Student: What is the target, and how does the starting design sit on it?

Tutor: The target is an ECF-subfamily RNA polymerase sigma-70 factor from Salegentibacter, possibly just one domain of it. The design is a 63-residue minibinder. Every structure and binding outcome we discuss is computed, not measured.

Student: The target's sequence is: MTDKDFSKALKEGNRQAYGRLFEKYYQPLCAFIKPYTRDWDTAKEIVQSAFITIWQKRESLDIDTSLKSYLYKTAYNSFLQMQRRKKKQEKLSHRLKEEALRAEIEIDEELQERKIKKLREVIEDLPIRCKQVLKLKQQGYKYREIAEKLELSVKSVESQMRIAYQKIREEFEDDPSFFIIVLQTLPLLDEE

The starting design is: SILKKFGFDPKTADADQFGDVMAMYADLLGDEDNGLSDEDKKELKKEFPQLMDEFIEERRKKQ

The two are predicted to dock like this:
């Protein structure tokens, strides 16, 4: 069963497809979330919440979007929402407890902010042609449209995207979790 | 348990049966007027994650 078949079936309320989707993706999603939470029980809770959300919002599912990318994005968003709820609950905590919890949250958030800043720097340091192509792609233009706007061949646009993608890979090869997030922020590269 | 009253056994269920139960659970949590008390919903939130884990582990053992 392909991802397109799953997306159609899920949108139509097919409960069997939902169960098979859970069986296929539950463990990979838990492994993906685990580095952010540092324990399996929290990672499992987040992934389970993501599957509940996926079912509840199935009618809004865009069949043309990669289902795999949607699942990973939904799981990551569930993690971010949990982090925001935890920070909100601790807003009224004692001063010393707030400082200790803020330090833990800042360590996690600071690490992510540094990696996002590094990603922006990598993009800004790309050769001019690569940067132009990548930025138009992120705005939702297809390769043919980018080629027309920049007066390039479609093959040249593809080559520039490959160069940009390889440079991003090189900068994040030691961080598989963040590398996966980078891939999901650029899902159009694989589907177009 | 509430899920056993719906006829679910994670040790014998296949993915299709589990999908039915997961869909039912997700719908019950989203519906404010389904007749479940706040205590029933709290118990479901505790019970169902454990059954999800048990279903996955039973499928691994059978592979």
């Amino acid at each position: 069963m392909t991802d397109k078949d799953f997306s159609k079936a899920l949108k139509e309320g097919n409960r069997q497809a939902y169960g098979r989707l859970f069986e296929k993706y539950y463990q990979p999603l838990c492994a993906f979330i685990k580095p952010y939470t540092r324990d399996w029980d929290t990672a499992k809770e987040i992934v389970q919440s993501a599957f509940i959300t996926i079912w509840q919002k199935r009618e809004s599912l865009d069949i043309d979007t990669s289902l795999k990318s949607y699942l990973y994005k939904t799981a990551y968003n569930s993690f971010l929402q949990m982090q925001r709820r935890k920070k909100k609950q601790e807003k009224l905590s004692h001063r010393l407890k707030e400082e200790a919890l803020r330090a833990e949250i800042e360590i996690d958030e600071e690490l992510q902010e540094r990696k996002i800043k590094k990603l922006r720097e990598v993009i800004e340091d790309l050769p001019i042609r690569c940067k132009q192509v990548l930025k138009l792609k992120q705005q939702g233009y297809k390769y043919r449209e980018i080629a027309e706007k920049l007066e390039l061949s479609v093959k040249s646009v593809e080559s520039q995207m490959r160069i940009a993608y390889q440079k991003i890979r090189e900068e994040f090869e030691d961080d598989p979790s963040f590398f996966i997030i980078v891939l999901q922020t650029l899902p159009l590269l694989d589907e177009e | 348990s509430i899920l056993k009253k719906f006829g679910f056994d994670p040790k014998t269920a296949d993915a299709d049966q589990f999908g039915d139960v997961m869909a039912m659970y997700a719908d019950l949590l989203g519906d404010e007027d389904n007749g479940l008390s706040d205590e029933d919903k709290k118990e479901l939130k505790k019970e169902f994650p454990q059954l999800m884990d048990e279903f996955i582990e039973e499928r691994r053992k059978k592979q």

Tutor: The binder's second helix lies against target Arg15, Tyr18, Phe22, Ile52 and Trp55. Its third helix also reaches Phe22, along with target Tyr26, Lys44 and Gln48. Salt bridges flank this largely hydrophobic patch.

Student: The first trial changes binder Gly19 to Thr, Ala23 to Val and Arg59 to His. Gly19 grazes the target, Ala23 rests against target Arg15, Tyr18 and Trp55, and Arg59 pairs with target Glu23. Is binding tighter or looser?

Tutor: Looser, in the prediction, with no reliable pose. Branched side chains may crowd a close approach, and histidine, mostly uncharged, is a poor partner for glutamate.

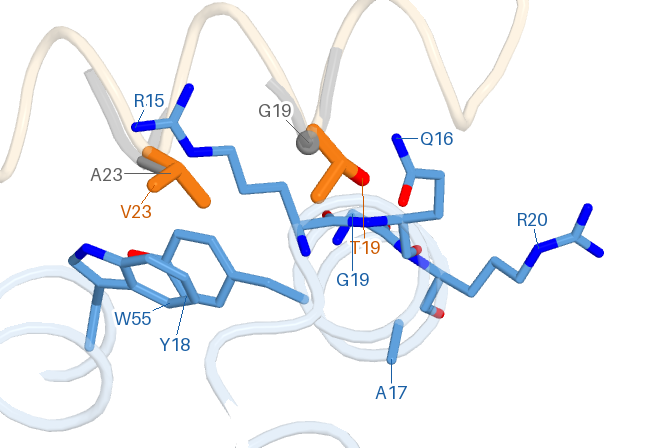
Ala23 to Val and Gly19 to Thr are overlaid near target Arg15, Tyr18 and Trp55, with old side chains gray, new ones orange and target residues blue. The close-ups each come from a single predicted structure, whose polar contacts are dashed; the text counts only contacts that most of the models share.

Student: Next come Ala15 to Asp, Asp16 to Asn and Ile56 to Val. Ala15 touches target Arg20, Asp16 forms a salt bridge with it, and Ile56 meets target Phe22, Tyr26 and Gln27. Is binding tightened or loosened?

Tutor: Loosened, by the look of the model, which finds no convincing placement. Asparagine lacks the charge for that bridge, and valine offers the aromatic rings less surface. Either could matter.

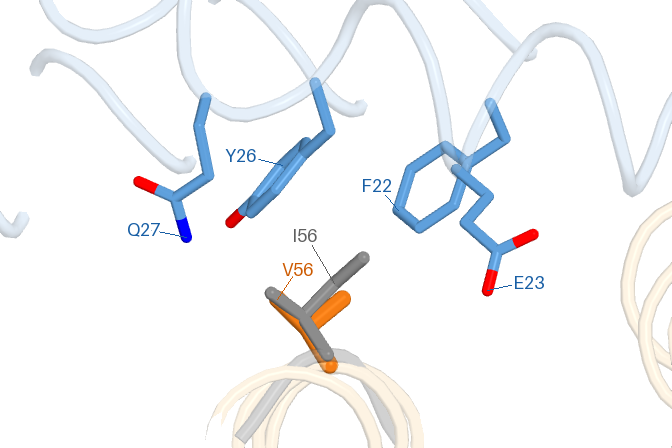
Ile56 to Val is overlaid beside target Phe22, Tyr26 and Gln27.

Student: What about Ala15 to Arg, beside target Arg20, with Asp27 to Lys? Asp27 pairs with target Arg15 and hydrogen-bonds to target Trp55. Stronger or weaker?

Tutor: Predicted weaker, and the pose is uncertain. Both substitutions put positive charge near target arginines, so repulsion is plausible.

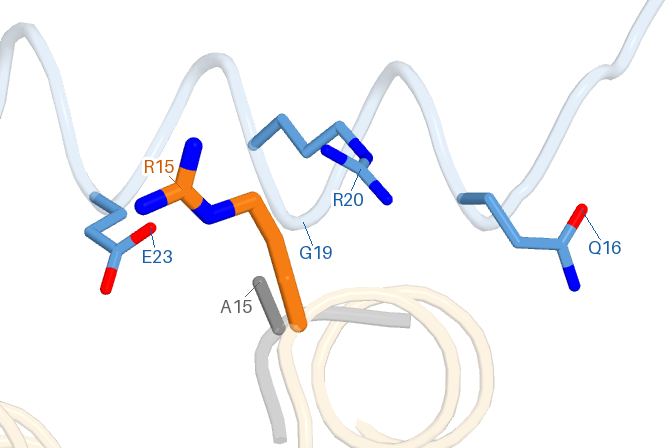
Ala15 to Arg is overlaid near target Gln16, Arg20 and Glu23.

Student: Now Asp27 to Trp, at that same site, joins Ala26 to Met. Ala26 nestles against target Ile52 and Trp55. Is this a tighter or looser binder?

Tutor: Looser, as modelled, with no dependable pose. Tryptophan cannot make the salt bridge, and two bulky groups may not fit.

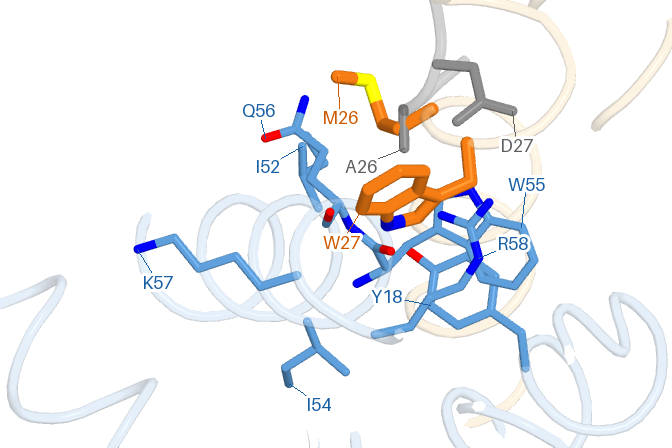
Ala26 to Met and Asp27 to Trp are overlaid near target Ile52, Trp55 and Gln56.

Student: Take Met22 to Leu, Leu51 to Val and Met52 to Glu. Both methionines touch target Phe22, while Leu51 has no lasting target contact. Does that tighten or loosen binding?

Tutor: It seems to loosen it, and no trustworthy complex is predicted. Burying glutamate against an aromatic ring could be costly, though its effect is not isolated.

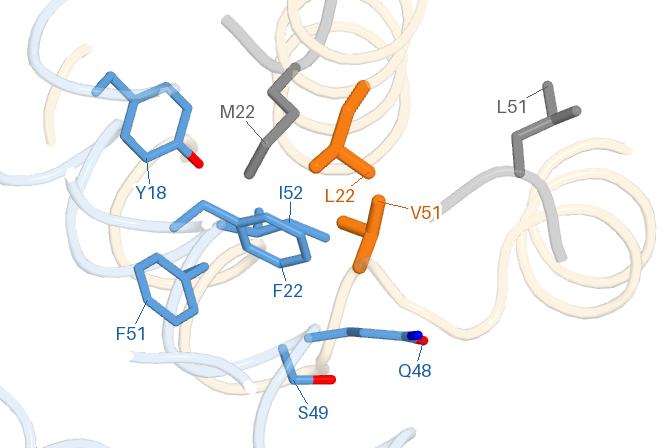
Met22 to Leu and Leu51 to Val are overlaid near target Tyr18, Phe22 and Ile52.

Student: And Ala15 to Ser, by target Arg20, with Asp53 to Met? Asp53 hydrogen-bonds to target Tyr26 and pairs with target Lys44. Stronger or weaker?

Tutor: Weaker is the prediction, without a settled pose. Serine is a modest change, whereas methionine removes the carboxylate behind both bonds, making it the likelier cause.

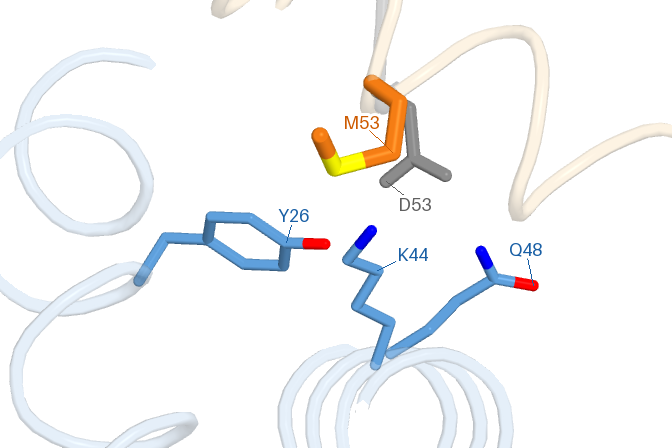
Asp53 to Met appears beside target Tyr26, Lys44 and Gln48.

Student: Next are Met22 to Arg and Ile56 to Asn. Met22 lies against target Tyr18 and Phe22, and Ile56 against target Phe22, Tyr26 and Gln27. Tighter or looser?

Tutor: The model says looser and cannot place the binder confidently. Polar groups are probably poor cover for this aromatic surface.

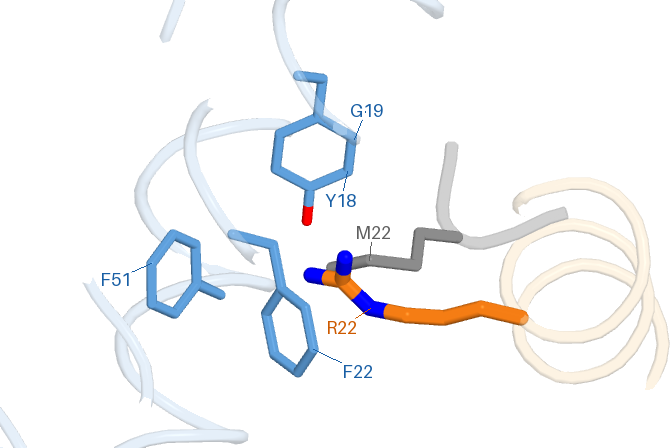
Met22 to Arg is overlaid near target Tyr18, Phe22 and Phe51.

Student: Met22 to Leu returns, with Ala23 to Lys and Pro49 to Lys. Met22 and Ala23 share target Tyr18, and Pro49 touches target Gln48. Tightened or loosened?

Tutor: Loosened, it appears, with the predicted pose in doubt. The lysines could repel target Arg15 and Lys44. Leucine's own effect remains unknown.

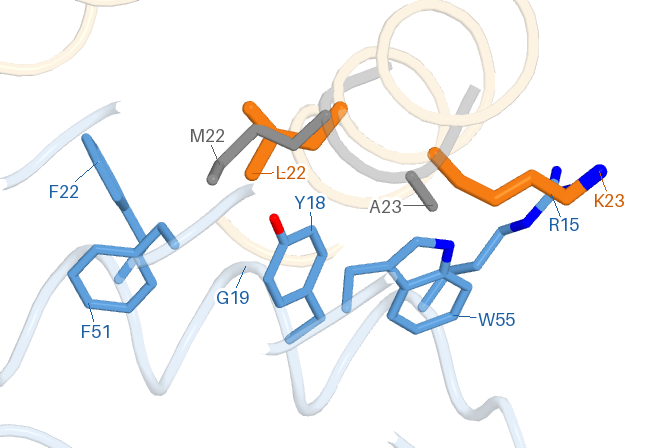
Ala23 to Lys and Met22 to Leu are overlaid near target Arg15, Tyr18, Phe22 and Trp55.

Student: How about Pro49 to Gln and Asp53 to Glu? Pro49's backbone hydrogen-bonds to target Gln48, and Asp53 holds target Tyr26 and Lys44. Stronger or weaker?

Tutor: Much stronger, by prediction, so this becomes the working design. The pose shifts. Gln49 hydrogen-bonds to target Tyr26 and Gln48 and leans on Lys44. Glu53 keeps both of aspartate's bonds and now also lies against Tyr26. Longer polar side chains seem to suit this cluster, though neither can take the credit alone.

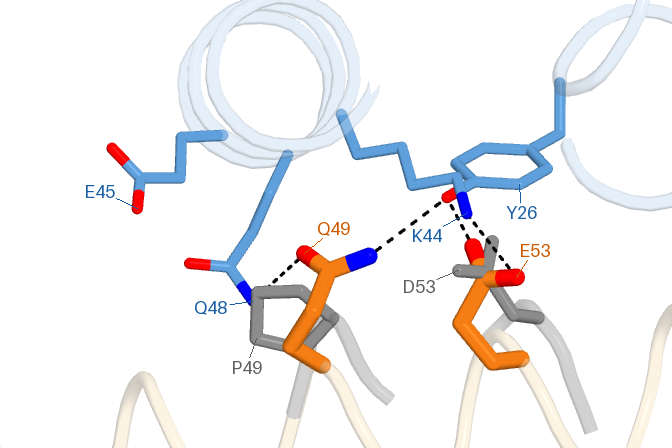
Asp53 to Glu and Pro49 to Gln appear among target Tyr26, Lys44, Glu45 and Gln48.

Student: On that design, take Asp16 to Gln and Phe48 to Ile. Asp16 touches target Gln16 and pairs with Arg20, while Phe48 meets target Gln48 and Ile52. Tighter or looser?

Tutor: Looser, as computed, in a shifted pose. The new glutamine still touches target Gln16 but loses the salt bridge, and the smaller isoleucine no longer reaches target Ile52. Both losses may contribute.

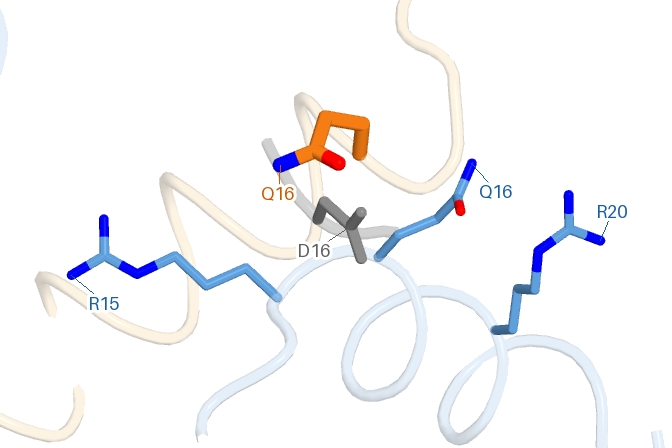
Asp16 to Gln appears near target Arg15, Gln16 and Arg20.

Student: Suppose Asp16 to Gln comes instead with Tyr25 to Glu and Arg60 to Ser. Tyr25 only brushes target Ile180, and Arg60 brushes target Gln27. Tightened or loosened?

Tutor: Greatly loosened, going by the model. The pose moves, the bridge to target Arg20 disappears again, and Ser60 makes no lasting contact. Glu25 hydrogen-bonds to target Gln48, but also presses against target Ile52, where a charge may be unwelcome.

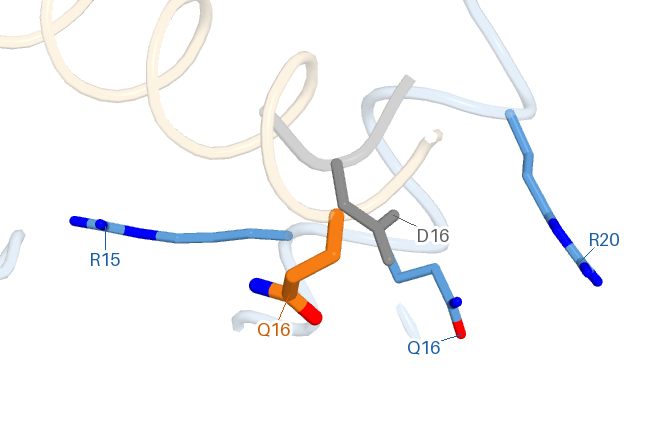
Asp16 to Gln is drawn with target Arg15, Gln16 and Arg20.

Student: Next are Glu47 to Phe and Gln49 to Glu. Glu47 has no steady partner on the target, while Gln49 hydrogen-bonds to target Tyr26 and Gln48. Stronger or weaker?

Tutor: Predicted to be far weaker. The binder shifts, and Phe47 finds no partner either. Glu49 loses both hydrogen bonds and sits near target Glu45. Those like charges suggest why this position suits an amide better than an acid.

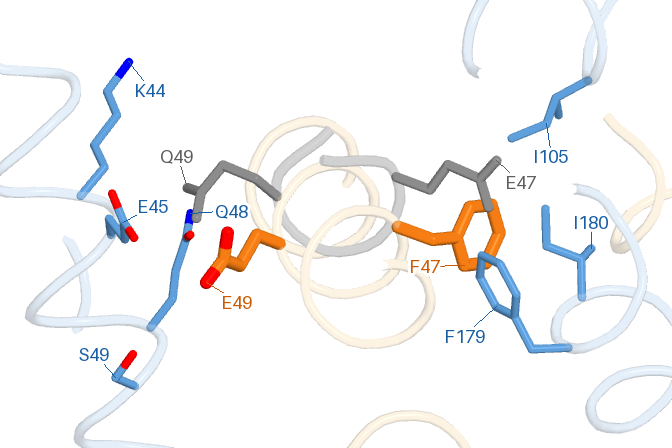
Gln49 to Glu and Glu47 to Phe appear with target Lys44, Glu45, Gln48 and Phe179.

Student: What of Ile2 to Met, Gly19 to Asn and Gln49 to Thr? Ile2 touches target Ile181, Gly19 skims target Arg15 and Tyr18, and Gln49 has those hydrogen bonds. Tighter or looser?

Tutor: Far looser in the prediction, with no credible pose. Threonine may be too short to replace glutamine, and asparagine may crowd the space glycine leaves.

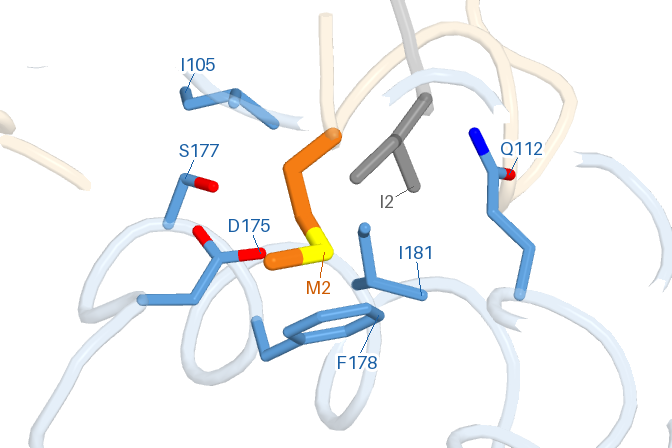
Ile2 to Met is overlaid near target Ser177, Phe178 and Ile181.

Student: Now take Ala15 to Ser, Phe18 to Met and Asp20 to Glu. Ala15 touches target Arg20 and Glu23, Phe18 touches target Phe22, and Asp20 rests against target Arg15. Tightened or loosened?

Tutor: Tightened, the model suggests, and all three carry into the working design. Ser15 stays against target Arg20 and Met18 against target Phe22. Glu20 adds a salt bridge to target Arg15 and a hydrogen bond to target Gln16. Its extra reach is a plausible explanation, though it is not tested alone.

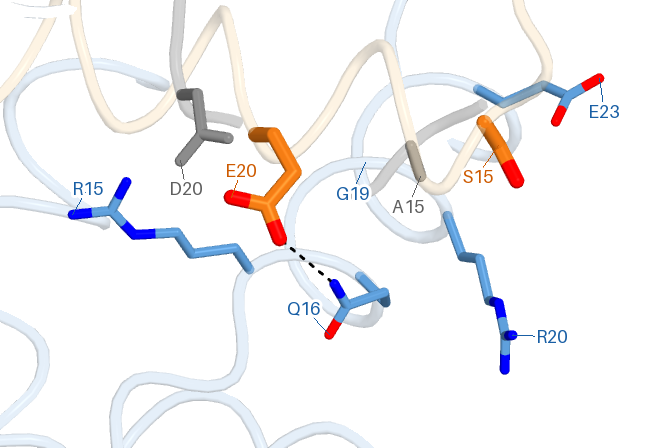
Ala15 to Ser and Asp20 to Glu appear near target Arg15, Gln16, Arg20 and Glu23.

Student: Then Leu3 to Ser and Ala23 to Glu? Leu3 lies on target Ile181, and Ala23 against target Arg15, Tyr18 and Trp55. Stronger or weaker?

Tutor: Weaker, by prediction. Ser3 loses the hydrophobic contact. The new glutamate pairs with target Arg15 but leaves Tyr18, and in the shifted pose binder Glu20 and Asp27 both lose their bridges to that arginine. One new salt bridge seems to displace the existing ones.

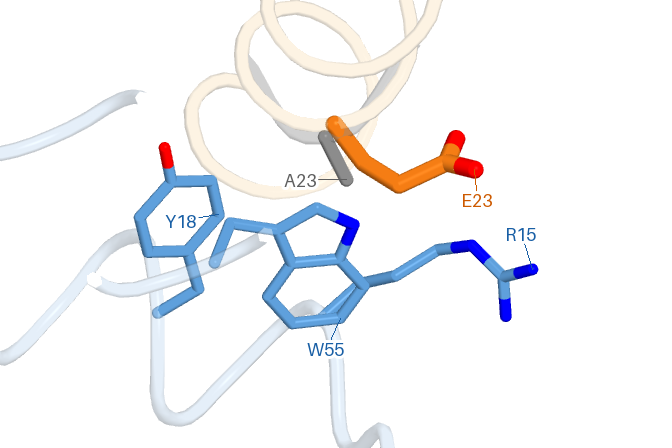
Ala23 to Glu appears beside target Arg15, Tyr18 and Trp55.

Student: And Gly30 to Ser with Phe48 to Met? Gly30 grazes target Gln56, and Phe48 meets target Gln48 and Ile52. Tighter or looser?

Tutor: Neither; predicted affinity about matches the working design, which stays as it is. Ser30 settles against target Gln56, and Met48 keeps both of phenylalanine's partners, so an aromatic ring seems unnecessary there.

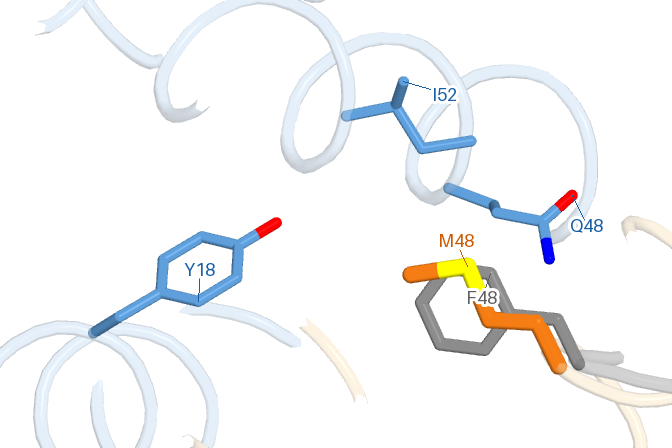
Phe48 to Met appears near target Tyr18, Gln48 and Ile52.

Student: Which design comes out best?

Tutor: The one carrying Ala15 to Ser, Phe18 to Met, Asp20 to Glu, Pro49 to Gln and Asp53 to Glu. It is predicted to bind far better than the start, with a confidently modelled interface. Its sequence is: SILKKFGFDPKTADSDQMGEVMAMYADLLGDEDNGLSDEDKKELKKEFQQLMEEFIEERRKKQ

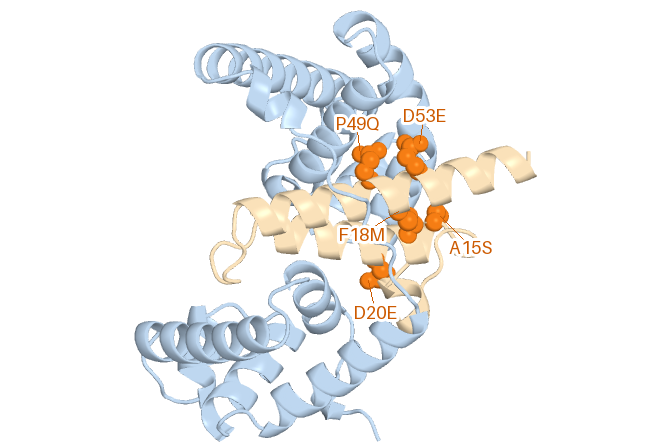
The whole final complex shows the target in pale blue and the binder in pale orange, with side chains that differ from the start as orange spheres.

Student: So what does this target want from a binder?

Tutor: The predictions favor a hydrophobic center, with binder Met18, Met22, Met52 and Ile56 around target Phe22, and Phe or Met at binder position 48 against target Ile52. Binder Ile2, Leu3 and Phe6 cover a second hydrophobic patch that includes target Phe178, Ile181 and Val182. Small residues seem best at binder positions 19, 23 and 26.

Around the center, they favor binder Asp16 facing target Arg20, Glu20 and Asp27 facing target Arg15, and Arg59 facing target Glu23. Binder Gln49 and Glu53 together suit target Tyr26, Lys44 and Gln48.

Since the substitutions come in groups, each warning is an inference. The predictions argue against burying charge on the aromatic patch, adding bulk where the second helix lies close, removing the paired acids, placing positive charge near target Arg15 or Arg20, and putting an acid at binder position 49, beside target Glu45.